The starting design is an antibody Fv modelled against the sulfur carrier protein ThiS from Verrucomicrobiota. Every structure and outcome here is a computed prediction, and none comes from an assay.

Target sequence: MSIQLNGKPHPLTAPITLSALLESLGLGGKPVVAELNGQPVLPRNFPSSQIQPGDSLEIITLAAGG

Starting design: VH: QVQLLQSGAELVRPGSSVKISCKASGYTSTYYLMHWVKQRPGQGLEWIGQIYFRRLRTHYNGNFRDKATLTADKSSSTAYMHLSSLTSEDSAVYFCARVSVLYLEETYWGQGTLVTVSA VL: DIQMTQSPASLSVSVGETVTITCRASENINKNLIWYQQKQGKSPQLLVYAADNLADGVPSRFSGSGSGTQYSLKINSLQSEDFGSYYCQHDWNIPITFGAGTKLEIK

Co-folded model of the target and the binder:
């Protein structure tokens, strides 16, 4: 069982919060844009947003460019 | 600082349509949602729908699905709301509101557009 | 759809009093709750986000609290510039909904 993460299969057998998923990817606390099934997830909603097997998730890391 | 400038007041007849614009000045990012909100005189706030500028993806309040159509032009940072088949129930002030998908507290409101539907 | 029940509908109070406005969601919204202030003839302005975070520039006499389905906005030592209408809103899911509002009048 998996999700699509940035267009590639990523193992996931049970639901996880978006914040926990980001931590597991080394992205905890970093400014990212998250699009879950084509919808943006606001940063204040990361701790409560569930990612489930079968979901499509896109994580956009923004370069420090400022 | 982000500023949202909405198009001017509209006085229209029943059965017609209107298109309201909301232009964001300053930063050109597409990482935000533009919300549209209705407020009838002396009444509360009612969410109409949203458009995500990056994907141009829309979501609507079911009560407005046959009333409102949301579009946007990324190159001009302008959102549009088309209201069709106008009745007196559509007379209201309409607001746009920009909510960042990057920063927790960045919310900006337009000044409102008064639409008056009069026979 | 999540229904937001806001109370009271109106309130007449004197400067210096403490005011509490409540908002009940029909289901758990996990602190995804926003408070707005709207002055007559003006756009809404953000006061509180994520239930208890004060927006930049908002006086410390304002505070938000709550969890689950029950939320409150408190104004300590009310000032004359605090009159107007107050709205809660959830941003938990689609569709977004608002409370019916509280009109705060200065006695």
């Amino acid at each position: 069982m998996s999700i699509q993460l940035n267009g590639k299969p990523h193992p996931l057998t049970a639901p996880i919060t978006l914040s926990a998923l980001l931590e597991s990817l080394g992205l905890g606390g970093k400014p990212v844009v998250a699009e879950l099934n084509g919808q943006p997830v606001l940063p204040r909603n990361f701790p409560s947003s569930q990612i489930q097997p079968g979901d499509s998730l896109e994580i956009i890391t923004l370069a420090a460019g400022g | 600082q982000v500023q949202l400038l909405q198009s001017g007041a509209e006085l229209v007849r029943p059965g017609s349509s209107v298109k309201i614009s909301c232009k964001a000045s300053g930063y050109t990012s597409t990482y935000y949602l533009m919300h549209w909100v209705k407020q009838r005189p002396g009444q509360g706030l009612e969410w109409i729908g949203q458009i995500y500028f990056r994907r141009l993806r829309t979501h609507y309040n079911g009560n407005f699905r046959d009333k409102a159509t949301l579009t946007a032009d990324k190159s001009s940072s302008t959102a549009y709301m088309h209201l069709s088949s106008l009745t007196s129930e559509d007379s209201a002030v309409y607001f746009c509101a920009r909510v960042s998908v990057l920063y927790l507290e960045e919310t900006y409101w337009g000044q409102g557009t008064l639409v008056t539907v009069s026979a | 759809d999540i229904q937001m029940t806001q109370s009271p509908a109106s309130l007449s109070v004197s400067v210096g009093e403490t005011v509490t406005i409540t908002c009940r969601a029909s289901e758990n919204i996990n602190k995804n709750l926003i408070w707005y202030q709207q002055k007559q003839g003006k756009s809404p302005q953000l006061l509180v986000y994520a239930a208890d975070n004060l927006a930049d520039g908002v006086p410390s006499r304002f505070s938000g609290s709550g969890s689950g389905t029950q939320y409150s906005l408190k104004i300590n030592s009310l000032q004359s510039e605090d009159f107007g209408s107050y709205y809660c809103q959830h941003d938990w899911n689609i569709p977004i909904t608002f409370g019916a509002g509280t009109k705060l009048e200065i006695k």

Numbering runs sequentially along each chain. Binder residues and edits are marked VH or VL, and all other residues are the target's.

CDR-H2 faces an acidic patch, where VH Y52, R54 and R55 converge on the target's E35. VH Y31, L33, V101 and L102 cover a nonpolar surface that includes the target's V33, P40, L42 and L62. VH L104 and VL D91 meet the target's R44 on a short helix. Each round edits the running best, initially this design.

## Round 1: VH R54Q

Problem: Would swapping the running best for VH R54Q improve predicted binding?

Solution: No, a predicted setback. VH R54 forms a salt bridge with E35 and rests against I60. The glutamine variant has no reliable placement, plausibly because a shorter, neutral side chain cannot pair with the acid.

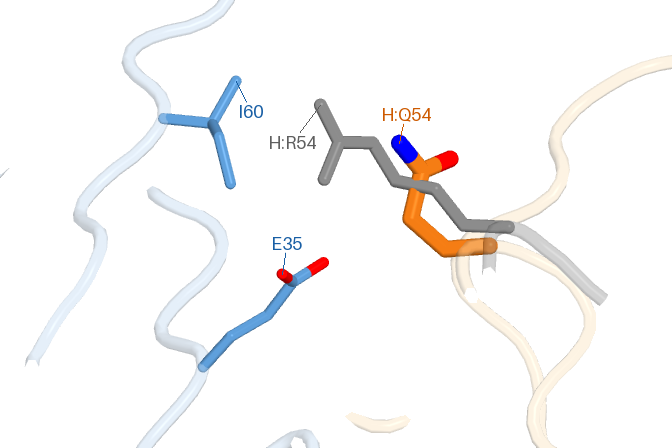
VH R54Q on the earlier pose near E35 and I60, with the old side chain gray, the new one orange and target residues blue. Dashes in these pictures mark polar contacts in a single prediction; the discussion ignores those that don't recur across predictions.

## Round 2: VH L33W+H59T

Problem: Quick check on VH L33W+H59T: predicted gain, loss or wash?

Solution: Loss. VH L33 lies against P40 and L42, while VH H59 hydrogen-bonds to Q39. The variant cannot be docked convincingly. Tryptophan may crowd the site or threonine may fall short, but their effects cannot be separated.

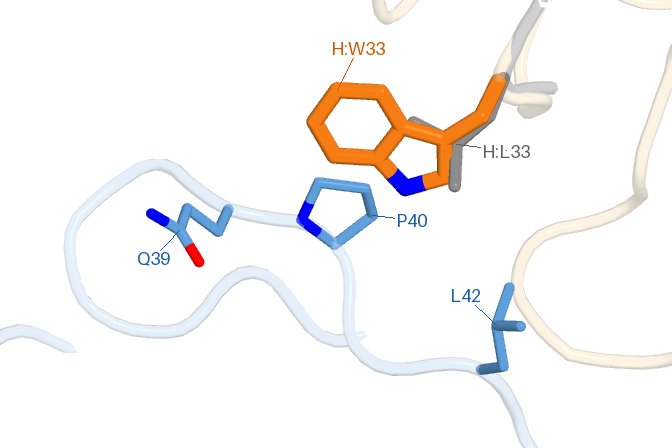
VH L33W on the earlier pose, with Q39, P40 and L42.

## Round 3: VH R57N+T58I

Problem: Where does VH R57N+T58I stand against the running best in predicted binding?

Solution: Ahead, and both edits carry forward. VH R57 hydrogen-bonds to the backbone of N37 and leans on G38; asparagine bonds to the G38 backbone instead. A short amide may fit this loop more neatly. VH position 58 makes no steady contact before or after, and this round cannot apportion the credit.

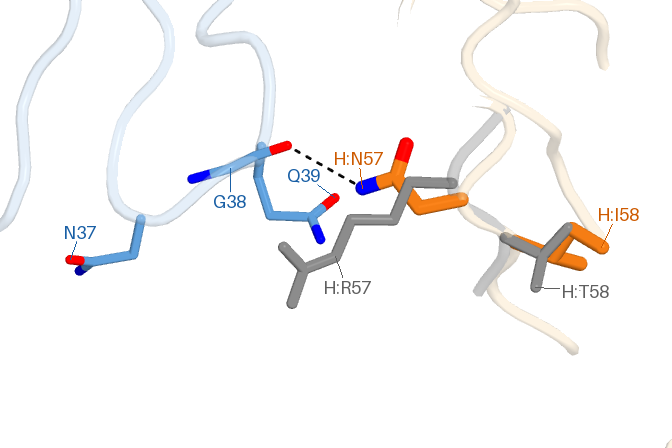
VH R57N+T58I beside N37, G38 and Q39.

## Round 4: VL A50W

Problem: Would adopting VL A50W improve modelled binding?

Solution: No, a setback. VL A50 in CDR-L2 only grazes R44. Tryptophan presses against it, but VH V99 loses L42, VH L104 loses its backbone hydrogen bond to R44, and VL N32 loses its bond to S48. The ring seems to displace its neighbors.

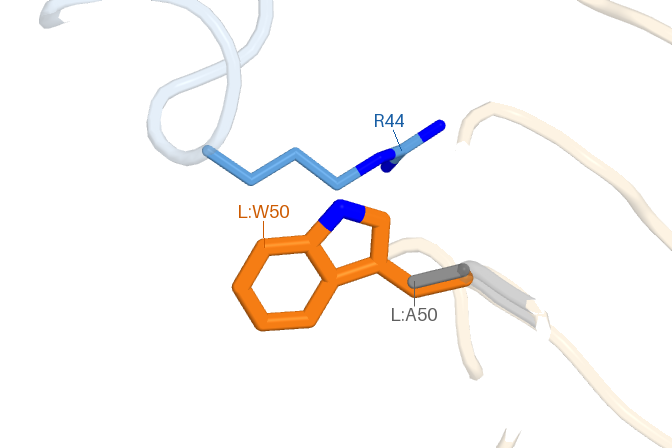
VL A50W near R44, with the old binder laid onto the new pose.

## Round 5: VH L102P

Problem: Is VH L102P a predicted gain, loss or wash?

Solution: A large loss. This CDR-H3 leucine nestles among P31, V32, V33 and L62. With proline, no dependable pose emerges, probably because it removes nonpolar reach and constrains the loop's backbone.

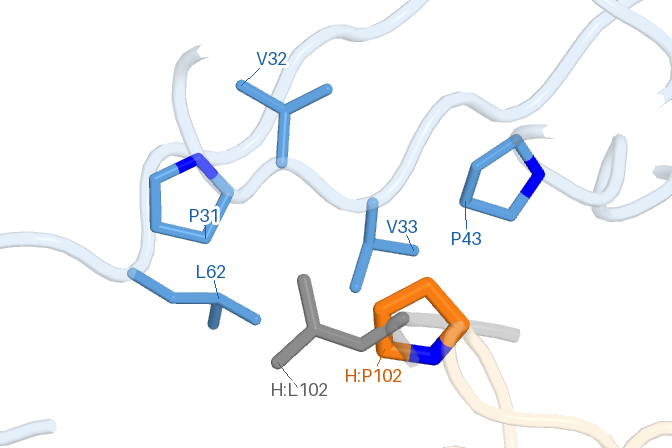
VH L102P with P31, V32, V33, P43 and L62.

## Round 6: VL A50L

Problem: Where does VL A50L stand in computed binding?

Solution: Behind the running best. Alanine just brushes R44, and leucine leaves the pose uncertain. Together with the tryptophan result, this suggests little room for bulk.

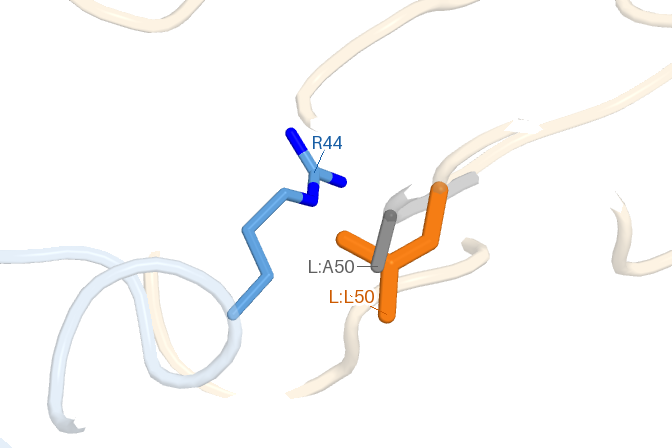
VL A50L beside R44.

## Round 7: VH Y52I

Problem: Would switching to VH Y52I improve predicted binding?

Solution: No, a major setback. VH Y52 hydrogen-bonds to E35 and lies against both E35 and P40. Isoleucine has neither the hydroxyl nor the flat ring, which may explain why the variant finds no convincing position.

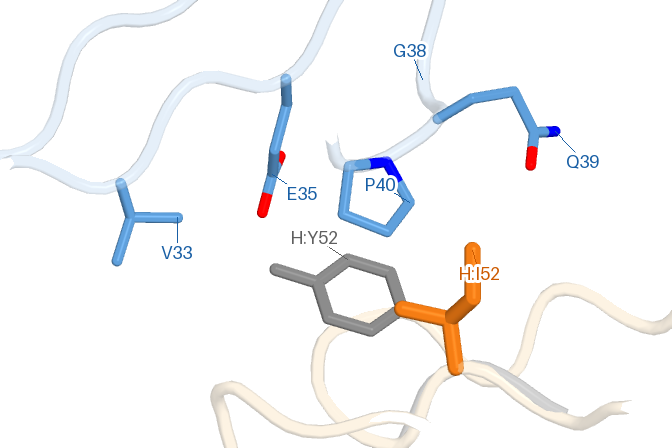
VH Y52I on the earlier pose, with V33, E35, G38, Q39 and P40.

## Round 8: VH R55D + VL D91N

Problem: Quick check on VH R55D + VL D91N: modelled gain, loss or wash?

Solution: A heavy loss. VH R55 forms salt bridges with E35 and E58, while VL D91 pairs with R44 and makes a backbone hydrogen bond with N45. The variant has no trustworthy pose. One edit sets an acid against acids and the other removes a complementary charge, so either could be responsible.

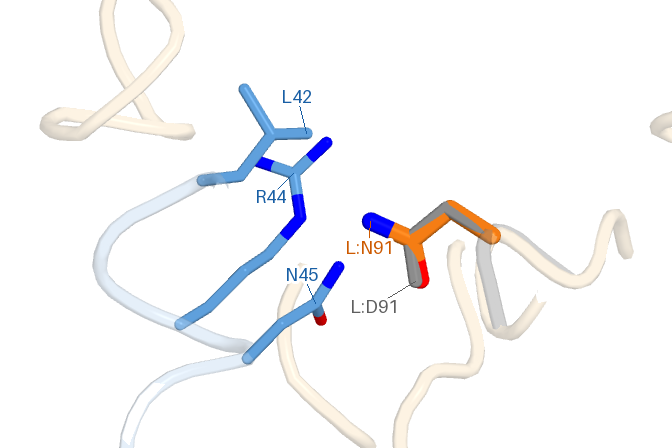
VL D91N on the earlier pose, with L42, R44 and N45.

## Round 9: VL A50S

Problem: Where does VL A50S stand in predicted binding?

Solution: About level, so alanine stays. Serine skims R44 just as alanine does, consistent with a position that tolerates small side chains.

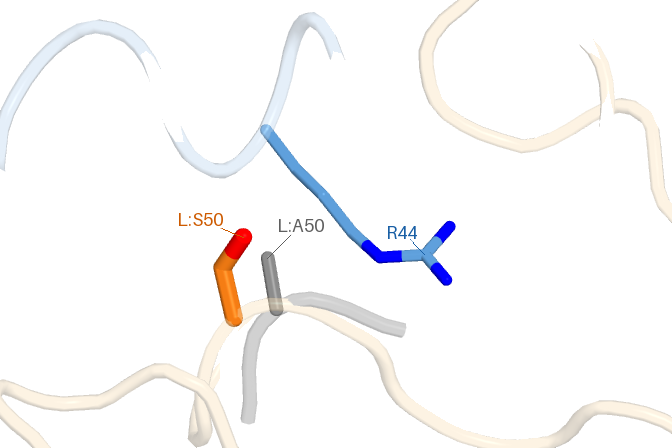
VL A50S beside R44.

## Round 10: VH V101E

Problem: Would taking VH V101E improve computed binding?

Solution: No, a severe setback. VH V101 sits against V33, P40 and L42, and the glutamate variant cannot be placed reliably. Burying a charge among these nonpolar residues would likely cost it its water without supplying a partner.

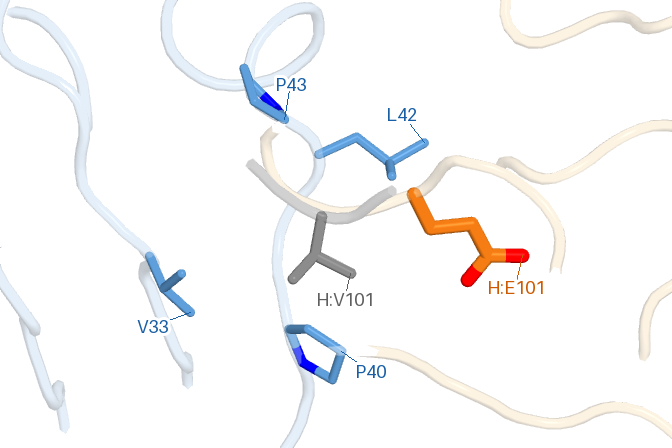
VH V101E with V33, P40, L42 and P43.

## Round 11: VH L33T

Problem: Is VH L33T a predicted gain, loss or wash?

Solution: Loss. The CDR-H1 leucine rests on P40, whereas threonine meets A64 in a different pose. The smaller, more polar side chain may fail to hold the original arrangement.

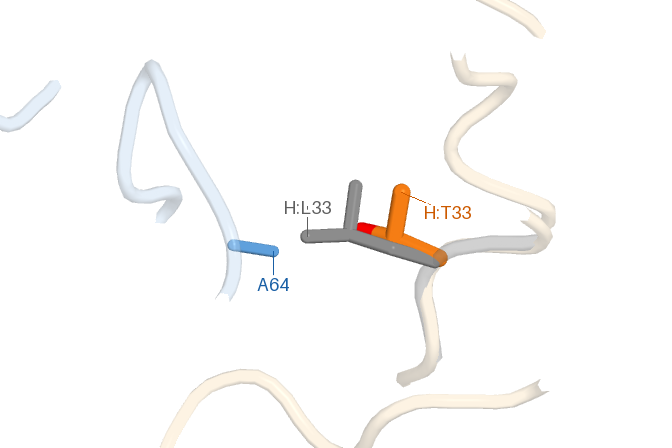
VH L33T near A64, with the old binder laid onto the new pose.

## Round 12: VH H59M

Problem: Where does VH H59M stand in modelled binding?

Solution: Roughly level, so histidine stays. Methionine still lies against Q39 but gives up the hydrogen bond, while VL I34 gains contact with R44. That bond appears dispensable, or its loss is offset.

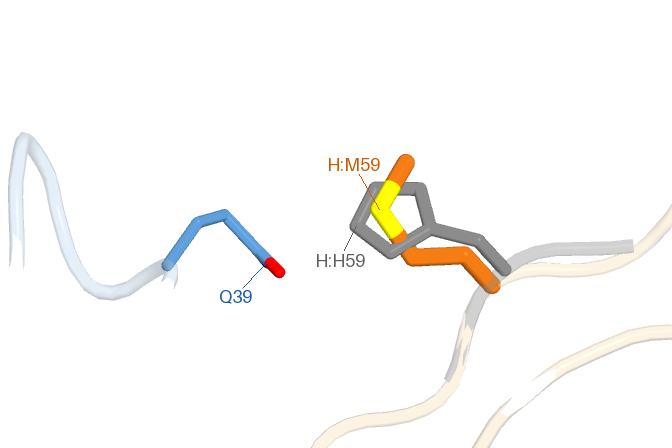
VH H59M beside Q39.

## Round 13: VH R55Y

Problem: Would moving to VH R55Y improve predicted binding?

Solution: No, a large setback. Tyrosine cannot reproduce the salt bridges from VH R55 to E35 and E58, and the pose becomes unreliable. As with aspartate in round 8, the missing positive charge is a likely cause.

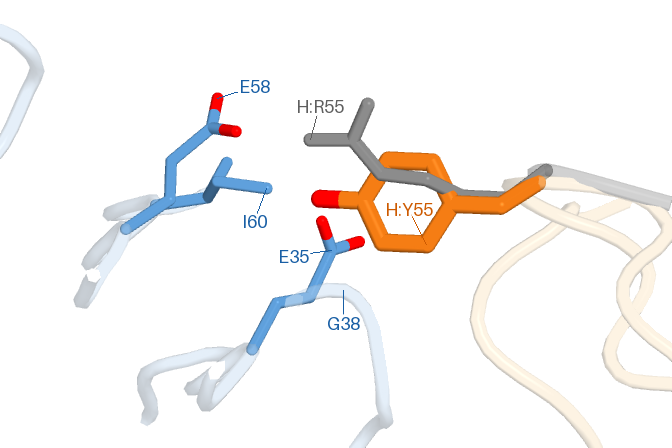
VH R55Y on the earlier pose, with E35, G38, E58 and I60.

## Round 14: VH N57R

Problem: Quick check on VH N57R: computed gain, loss or wash?

Solution: A large loss. VH N57 hydrogen-bonds to the G38 backbone, and restoring arginine leaves no convincing pose. Because VH I58 is retained, this points to asparagine as the important part of round 3.

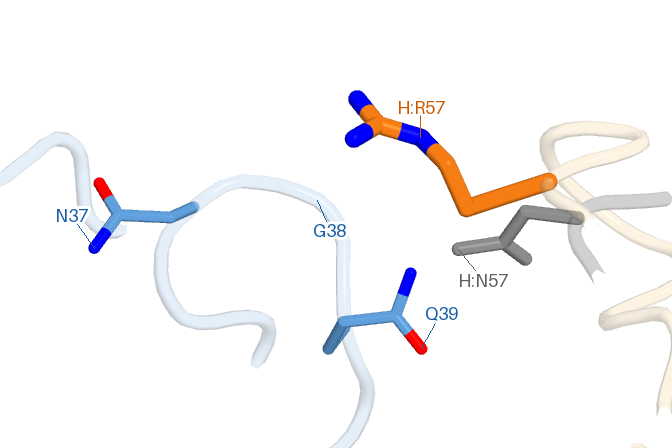
VH N57R beside N37, G38 and Q39.

## Round 15: VH L104D

Problem: Where does VH L104D stand in predicted binding?

Solution: Ahead, and it carries forward. Leucine touches P43 and R44, with a backbone hydrogen bond to the latter. Aspartate stays against R44 and trades the other contacts for a salt bridge, a plausible source of the gain.

Elsewhere, VL N32 shifts its hydrogen bonding from S48 to R44 and N45, and VH R55 reaches G38. VH V99 loses L42, and VH L102 loses V32.

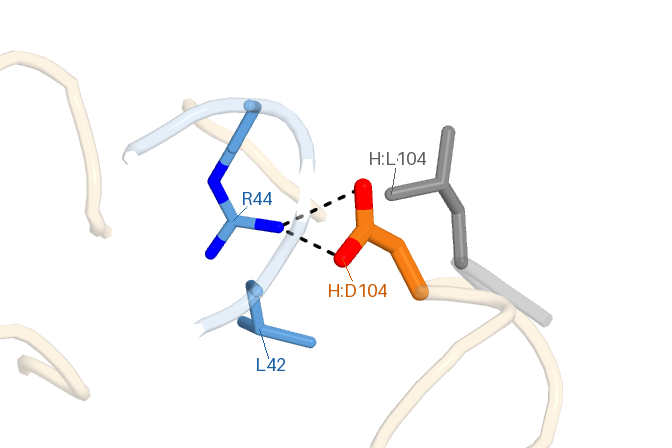
VH L104D near L42 and R44, with the old binder laid onto the new pose.

## Round 16: VL A50E

Problem: Would adopting VL A50E improve modelled binding?

Solution: No, a major setback. Alanine now rests against R44, and glutamate does too, without forming a salt bridge. The contacts do not explain the drop, though added bulk or repulsion from VH D104 and VL D91 could.

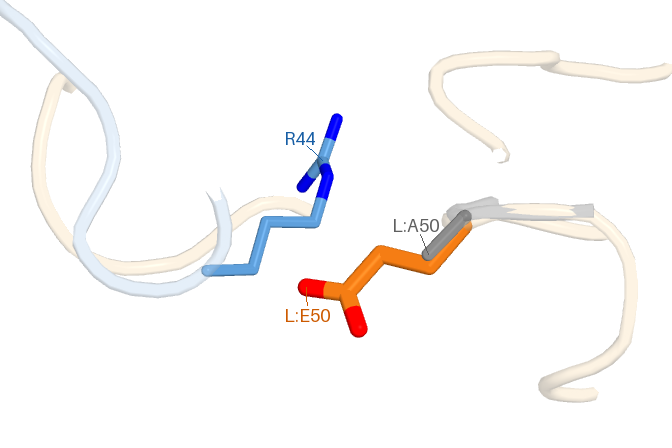
VL A50E beside R44.

## Round 17: VH T107E

Problem: Is VH T107E a predicted gain, loss or wash?

Solution: Gain, and it is kept. This CDR-H3 threonine has no steady target contact, and glutamate only brushes R44. VH L102 picks up P31 and V32, and VH Y103 reaches P31. Meanwhile, R44 loses its salt bridge to VH D104, its hydrogen bond to VL N32 and its contact with VL A50. The benefit may be indirect, through a reseating of CDR-H3.

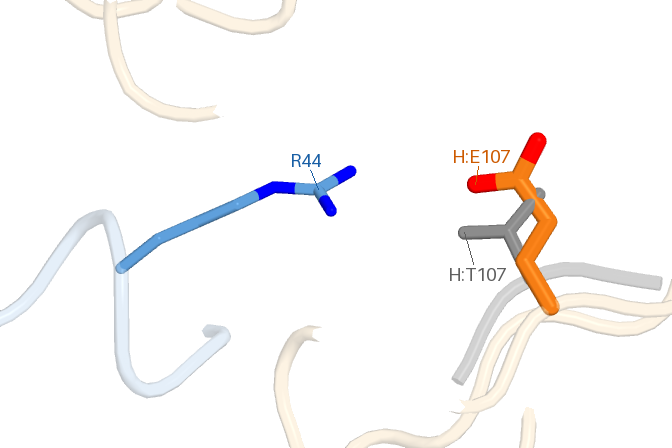
VH T107E near R44, with the old binder laid onto the new pose.

## The final design

The best design carries VH R57N+T58I+L104D+T107E, with VL unchanged. It is predicted to bind far better than the start, with moderate confidence in the modelled interface.

Final sequence: VH: QVQLLQSGAELVRPGSSVKISCKASGYTSTYYLMHWVKQRPGQGLEWIGQIYFRRLNIHYNGNFRDKATLTADKSSSTAYMHLSSLTSEDSAVYFCARVSVLYDEEEYWGQGTLVTVSA VL: DIQMTQSPASLSVSVGETVTITCRASENINKNLIWYQQKQGKSPQLLVYAADNLADGVPSRFSGSGSGTQYSLKINSLQSEDFGSYYCQHDWNIPITFGAGTKLEIK

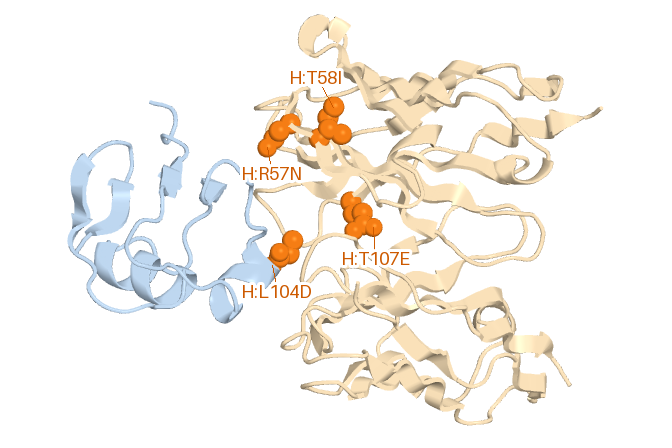
The final complex, with the target pale blue, the binder pale orange and the changed side chains as orange spheres.

## What this target wants

At the acidic strands bearing E35 and E58, the predictions favor arginines at VH 54 and 55, beside tyrosine at VH 52. The neighboring G38 backbone suits a short amide at VH 57, while Q39 accepts histidine or methionine at VH 59.

Across P31, V32, V33, P40 and L62, they favor nonpolar side chains: leucine at VH 33, valine at VH 101 and leucine at VH 102.

Around R44, they favor acids in particular places. VL D91 supplies the final salt bridge, though it is never edited alone. VH D104 and E107 each improve the prediction, yet neither forms a salt bridge in the final model. VL 50 does best when small, as alanine or serine.

The predictions argue against removing the positive charges or the tyrosine facing E35, putting charge or proline into the nonpolar stretch of CDR-H3, and placing bulk or another acid at VL 50.